How does a nanobody grip a surface where charged, polar and greasy groups sit side by side? This site on methylated-DNA--protein-cysteine methyltransferase spreads them over helices and loops, and any polar group that a binder covers must trade its water for a suitable partner. All structures and binding outcomes here are computed, not measured.

Target sequence: MTKFTEDVLEIIKMIPSGKVMTYGQIAALANNPRGARQVSRILHSMSGKHNLPWHRVINSKGTISLTGEPGYIQAEMLSGEGIDVINKKIDLKKHLYKFD

Starting nanobody: EVQLVESGGRLVRTGGSLRLSCAASGRTSSVLVMGWFRQAPGKEREVVAAIQWNGARTWHADFVKGRFTISRDNAKNTVYLQMNSLKPEDTAVYYCAAMQFGDSGDDAEFYWGQGTQVTVSS

Backbone model:
């Protein structure tokens, strides 16, 4: 497993309930600011195995990109954590997790 | 890759109770969420309840809150839907579904069971 992959997994595992992070934000924190697609691929291949809170990762526009029923499930999981989700959109000012 | 077999659907009277079961087999290690959906004649399929595969976290649609409960048997790869206080509008085919990320895309996929008919009579 690469250093980038290890760092991405660790960052995703740390996202607290009630907060979200963007793919680009995670990539930047893992020292590859151009790696948002790689973050998506890691989330894609490893969420089941590592029990990742994949539902807490969204795009930079504050929207859920999953289509259809999977998108509705993600929205309901976030709402269950106290995140306001309206039309698959989340207020990043309110819910974005800042890794300081 | 994942096979899902539902059981337990039958005819019940208004106010009655019913438990649906869904047994999962095959490549279950990549499953993220299991859920129940329903589809009445002439209507779109709608999500009823969902459960996180590797945790205890559950979600229920507002139209079934207080009446339906999703649960999982950790030892048996089996998900249940306990249905209480049944109403005629709960009449539908109920589908078990498993969600995982697809191998080649950024999107997720659902694997579906065959469906089990629930009929609630007046």

Numbering is sequential along each chain and follows no antibody scheme. Every replacement is in the binder, and each mutant is made from and compared with the template, the best design so far.

## Mutant 1: N54Y

The N54Y mutant should bind the target about as well as the template does. In CDR2, the asparagine hydrogen-bonds to the backbone of target G48 and rests against N51. Tyrosine instead lies against target G48 and K49, so added surface may offset the lost bond. The template keeps N54.

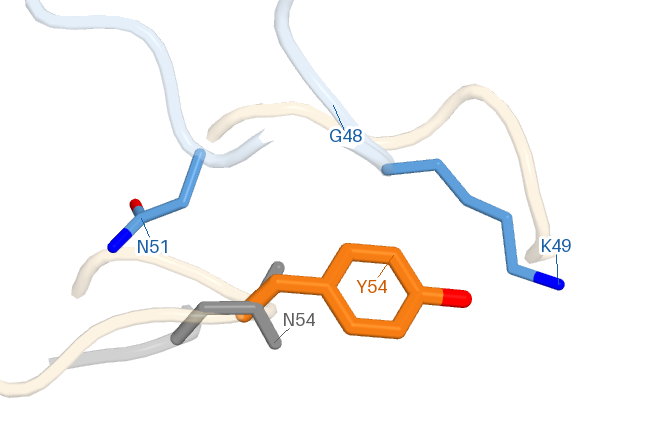
N54Y beside target G48, K49 and N51, with the old side chain in gray, the new one in orange and target residues in blue. The close-ups each come from a single predicted structure, whose polar contacts are dashed; the discussion ignores those that don't recur across predictions.

## Mutant 2: V33T/G102A

For V33T/G102A, the predicted direction of binding is downward. V33 in CDR1 meets target I73, while G102 in CDR3 has no lasting partner. The mutant cannot be placed reliably on the target. A hydroxyl beside isoleucine may be costly, but either replacement could be responsible, and neither is kept.

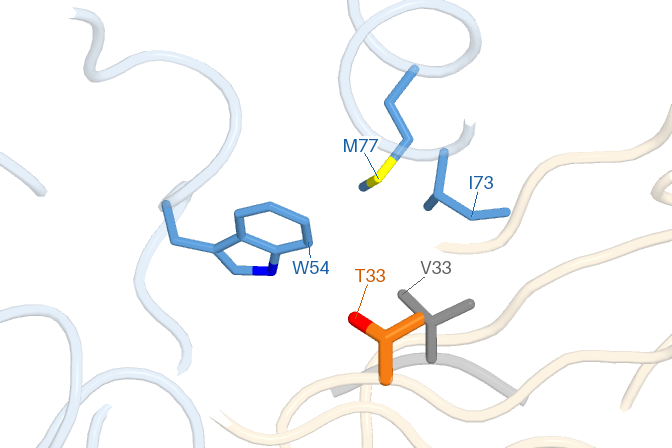
V33T with target W54, I73 and M77.

## Mutant 3: F110L

Summary for F110L: a large predicted improvement. Leucine keeps this CDR3 position against target E69 and P70 and also reaches I73. Elsewhere, binder V47 and the backbone of A61 engage target E76, and binder W59 hydrogen-bonds to target E81. Binder L32, V33 and Q52 give up target W54, I73 and N51, respectively. The smaller side chain may let the nanobody settle differently against the helix carrying target I73. F110L enters the template.

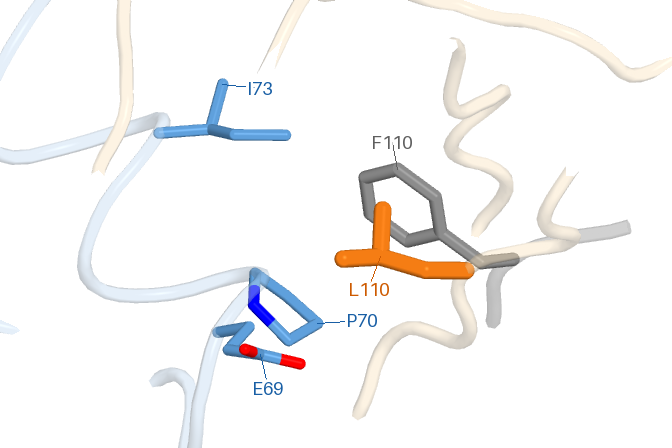
F110L with target E69, P70 and I73.

## Mutant 4: L32Y

For binding to the target, L32Y is predicted to be very harmful. The CDR1 leucine sits against target S47, and tyrosine yields no dependable model of the complex. The ring may be too large for this spot. L32 stays.

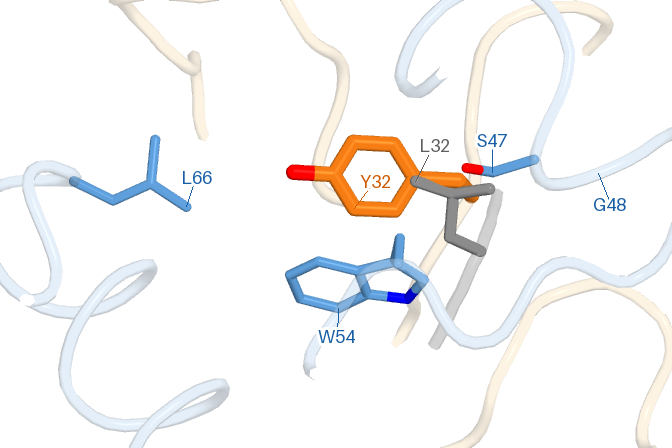
L32Y among target S47, G48, W54 and L66.

## Mutant 5: F101H

Flagging F101H: predicted to be far looser than the template. F101 in CDR3 lies against target H44 and W54, whereas the mutant's placement is uncertain. Histidine is aromatic but smaller and more polar, which suggests that a ring alone is not enough. F101 stays.

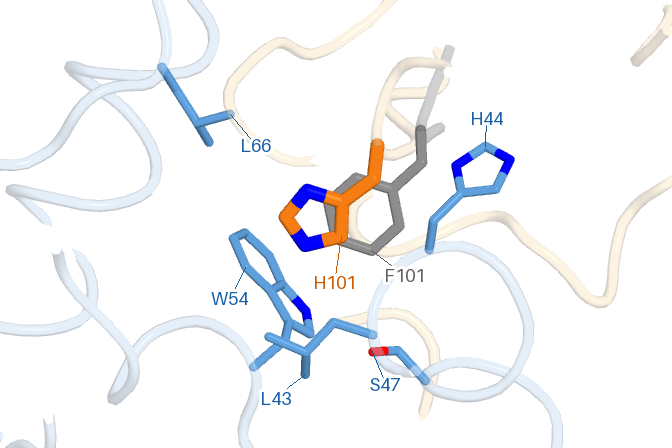
F101H among target L43, H44, S47, W54 and L66.

## Mutant 6: R57Q/G102P

Computed for R57Q/G102P: much weaker binding. Glutamine removes a CDR2 positive charge near target R56 but only grazes H55 and E81. Proline, which restricts the backbone and lacks an amide hydrogen, loses the backbone hydrogen bond that G102 now makes to target H44. Binder V47 also leaves target I73 and E76. These losses may outweigh any relief of repulsion, and the pair is dropped.

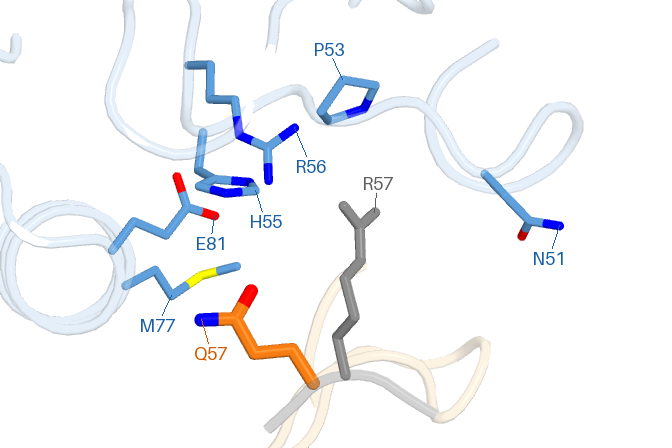
R57Q near target H55, R56 and E81.

## Mutant 7: R57H/D106N

The R57H/D106N mutant should bind far less avidly than the template. Histidine only skims target R56 and E81. In CDR3, asparagine exchanges the hydrogen bond to target S40 for faint contact with S40, S65 and L66. Framework contacts from binder V47 to target I73 and binder A61 to target E76 also vanish. The two effects cannot be separated, and neither replacement is kept.

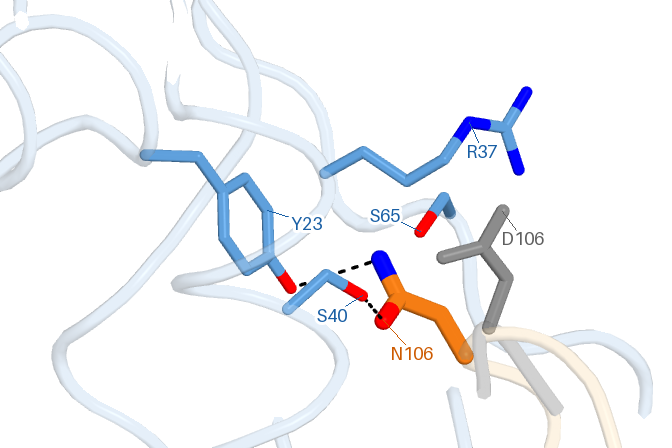
D106N with target Y23, R37, S40 and S65.

## Mutant 8: W59D/G102I

With W59D/G102I, predicted binding moves downward. W59 in CDR2 covers target M77 and hydrogen-bonds to its backbone and to E81. Aspartate still touches the methionine but cannot donate those bonds, and it brings negative charge to an acidic stretch. Isoleucine loses the backbone bond to target H44. Either loss could matter, and the template stands.

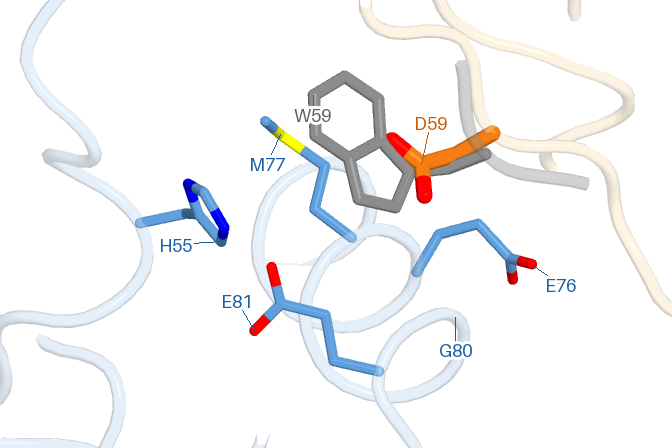
W59D beside target E76, M77, G80 and E81.

## Mutant 9: F101I/G105L

Summary for F101I/G105L: a large predicted setback. In the template's CDR3, F101 meets target H44 and W54, and the G105 backbone hydrogen-bonds to target S40. No trustworthy arrangement emerges for the mutant. Losing the flat ring or crowding the loop could each explain this, and both replacements are discarded.

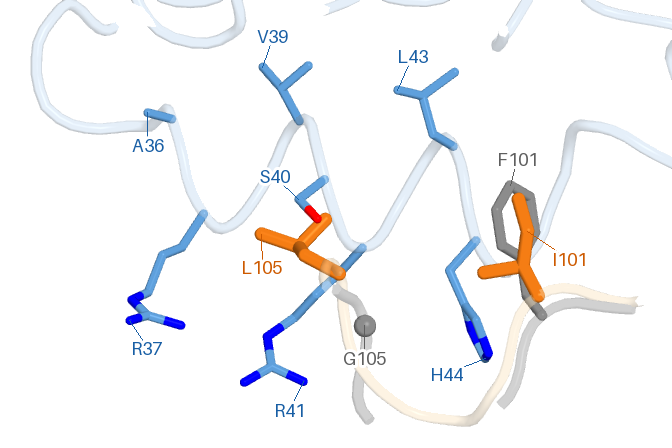
G105L and F101I laid onto the template's pose, near target R37, S40, R41, L43 and H44.

## Mutant 10: N54Y

On the template carrying L110, N54Y is predicted to be very harmful to binding. The N54 backbone here hydrogen-bonds to target N51, while tyrosine only leans on G48. Binder V47 loses target Y72 and I73, and binder W59 loses its bond to target E81. The same replacement is neutral in mutant 1, so its effect seems to depend on how the nanobody is seated. N54 stays.

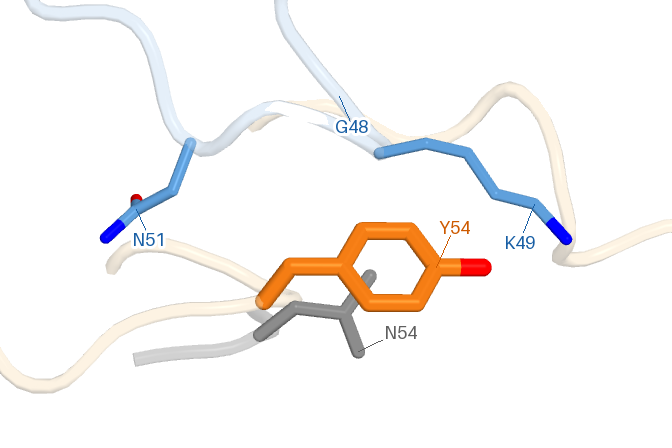
N54Y with target G48, K49 and N51.

## Mutant 11: D106S

Flagging D106S: probably indistinguishable from the template in predicted binding. Serine gives up the hydrogen bond to target S40 and merely brushes H44. The aspartate's bond apparently adds little, perhaps because it barely repays the cost of stripping water from a charge. The template is unchanged.

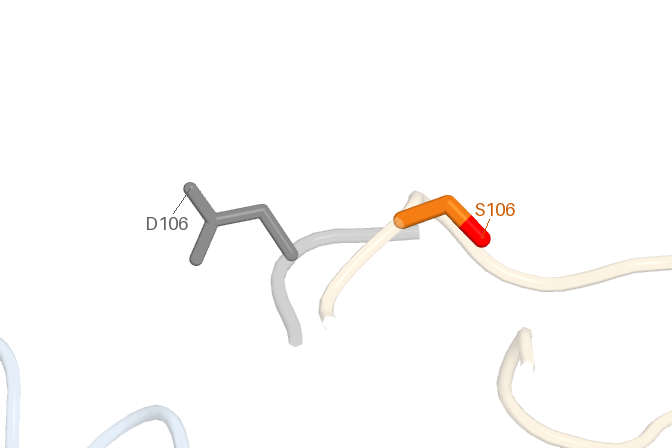
D106S, with the old binder laid onto the new pose and no target residue close enough to draw.

## Mutant 12: S104H

Computed for S104H: essentially unaltered binding. This CDR3 serine only grazes target H44, and histidine finds no steady partner, so the side chain probably contributes little. Binder Q52 regains its hydrogen bond to target N51 without evident benefit. S104 stays.

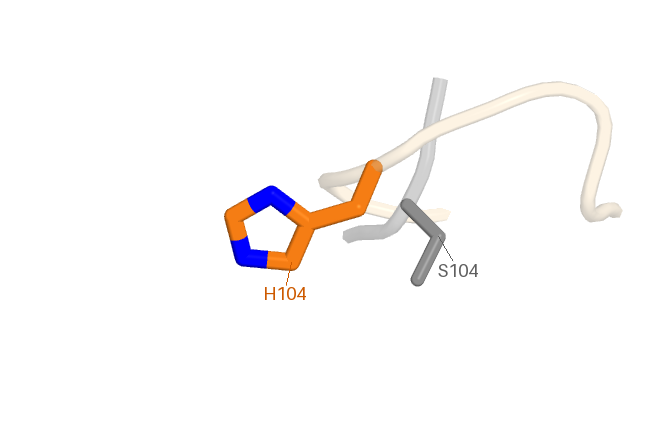
S104H, with no target residue near enough to be shown.

## Mutant 13: F101S

The F101S mutant should bind much less avidly than the template. Serine removes the ring that lies against target H44 and W54, and the complex can no longer be modelled with confidence. Together with the histidine and isoleucine mutants, this suggests a need for a large, flat, nonpolar side chain. F101 is retained.

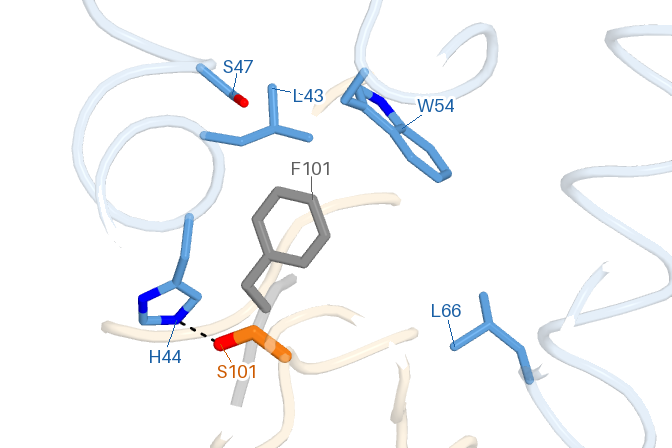
F101S among target L43, H44, S47, W54 and L66.

## Mutant 14: G105P/D107T

For G105P/D107T, the predicted direction of binding is upward. Proline trades glycine's backbone bond to target S40 for contact with R41. Binder position 107 remains peripheral, shifting from light contact with target L66 and T67 to H44 and L66. Proline may brace CDR3, and threonine may remove a poorly used charge, but neither is tested alone. Both enter the template.

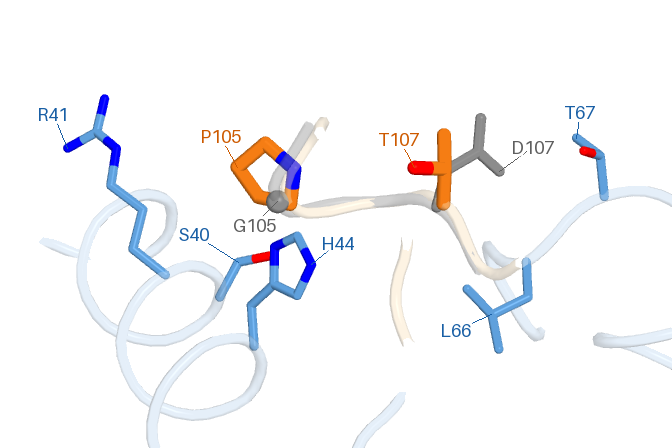
G105P and D107T with target S40, R41, H44, L66 and T67.

## Mutant 15: L32N/S104L

Summary for L32N/S104L: a large predicted setback. Asparagine loosens the contact with target S47, only skimming it, G48 and W54. Leucine at binder position 104 loses the backbone hydrogen bond that serine now makes to target H44. New contacts from binder V33 and R57 apparently do not compensate, and the pair is dropped.

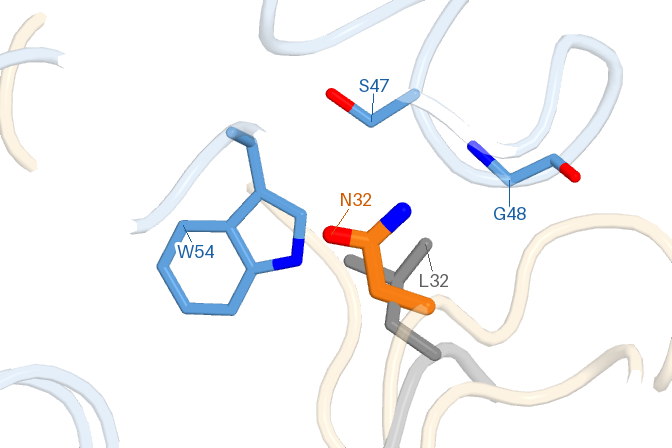
L32N beside target S47, G48 and W54.

## Mutant 16: L32D/L110T

For binding to the target, L32D/L110T is expected to be very harmful. In the template, L32 meets target S47, and L110 meets target E69, P70 and I73. With both leucines made polar, no reliable placement is found. Lost hydrophobic contact is a plausible cause, though each position's share is unknown. Both leucines stay.

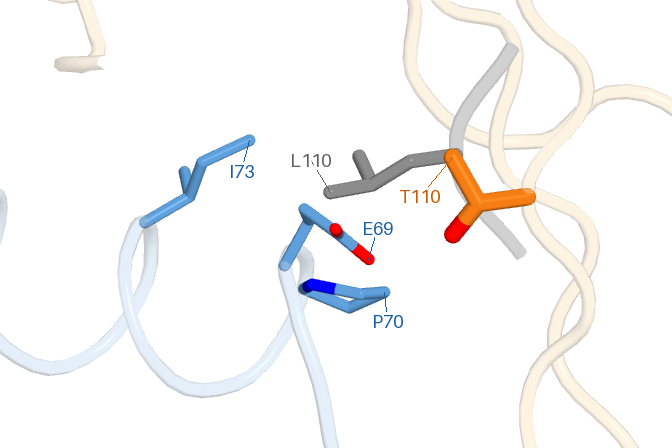
L110T with target E69, P70 and I73.

## Mutant 17: G102S/D106Y

Flagging G102S/D106Y: predicted to be tighter than the template. Serine preserves the backbone bond to target H44. Where aspartate only hydrogen-bonds to target S40, tyrosine lies against Y23, R37, S40 and S65. It also bonds to the backbone of target R37, while its own backbone bonds to S40 and H44. Binder M99 loses target I73. The contacts point to tyrosine as the likelier source of the gain, although no mutant isolates it. Both replacements enter the template.

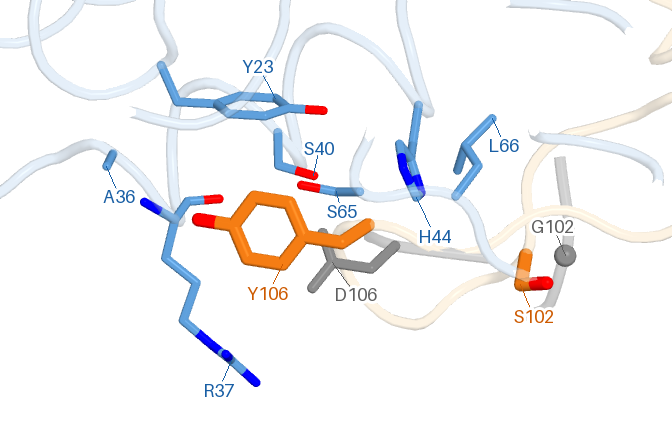
D106Y and G102S with target Y23, R37, S40, H44 and S65.

## Mutant 18: P105G/T107S

Computed for P105G/T107S: weaker binding. Proline, which now rests on target R37, gives way to a glycine whose backbone bonds to target H44. Binder S102 and S104 lose their own bonds to that histidine, and binder Y106 leaves target Y23. Serine at 107 grazes the same residues as threonine. This fits the idea that proline organizes the loop, without proving it. The template stands.

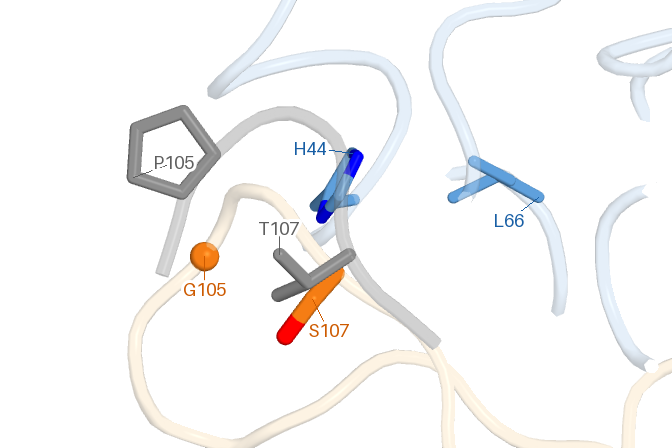
P105G and T107S near target H44 and L66, with the old binder laid onto the new pose.

## Mutant 19: L32I

The L32I mutant should bind the target much as the template does. Leucine touches target S47, whereas isoleucine touches W54. One modest contact seems to substitute for another when size and hydrophobicity are conserved. The template keeps L32.

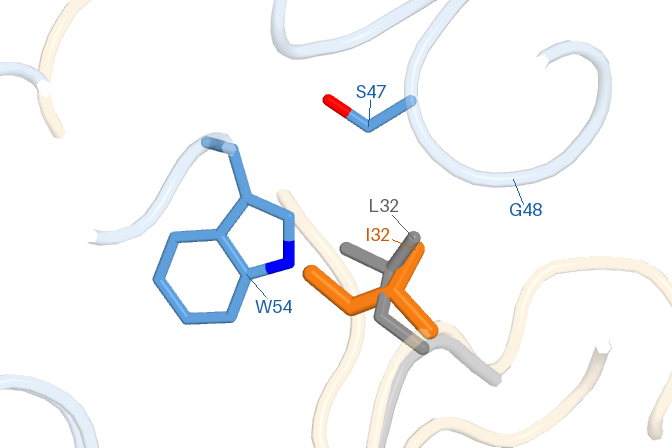
L32I beside target S47, G48 and W54.

## The resulting design

The best design overall is mutant 17, which carries G102S/G105P/D106Y/D107T/F110L, all in CDR3. It is predicted to bind far better than the starting nanobody, and its interface is modelled with confidence.

Final sequence: EVQLVESGGRLVRTGGSLRLSCAASGRTSSVLVMGWFRQAPGKEREVVAAIQWNGARTWHADFVKGRFTISRDNAKNTVYLQMNSLKPEDTAVYYCAAMQFSDSPYTAELYWGQGTQVTVSS

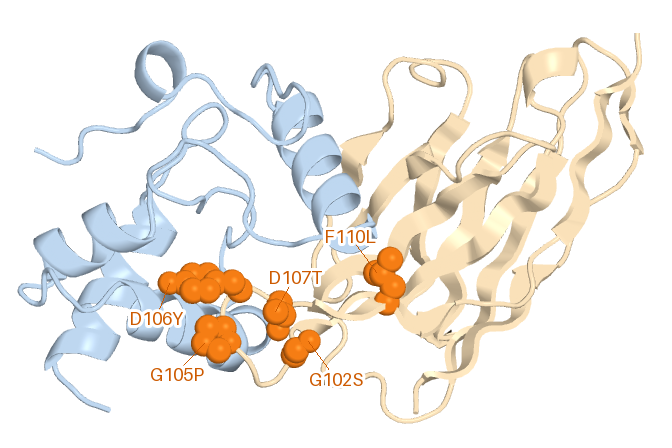
The whole final complex, with the target in pale blue, the binder in pale orange and side chains that differ from the start as orange spheres.

## What this target wants

The predictions favor a nonpolar aromatic ring at binder position 101, against target L43, H44 and W54, and leucine over phenylalanine at 110, against target E69, P70 and I73. Between them, they favor a loop with proline at 105 and tyrosine at 106, reaching target R37 and its surroundings, although each arrives with a second replacement. The backbones of binder S102, S104 and Y106 hydrogen-bond to target H44, so loop shape probably matters alongside side-chain chemistry.

Outside CDR3, the models favor a medium aliphatic side chain at binder position 32 and retention of N54 beside target N51. Binder F37, V47 and W59 supply nonpolar surface along the target helix from E69 to G80, and binder R45 forms a salt bridge with target E69.

The predictions argue against smaller or polar residues at binder position 101, tyrosine at 32, and tyrosine at 54 once L110 is present. On the weaker evidence of paired replacements, they also disfavor polar residues at 32 or 110, aspartate at 59, and changes that cost CDR3 its backbone bonds to target H44. They give no support to replacing binder R57 merely because a like charge lies nearby.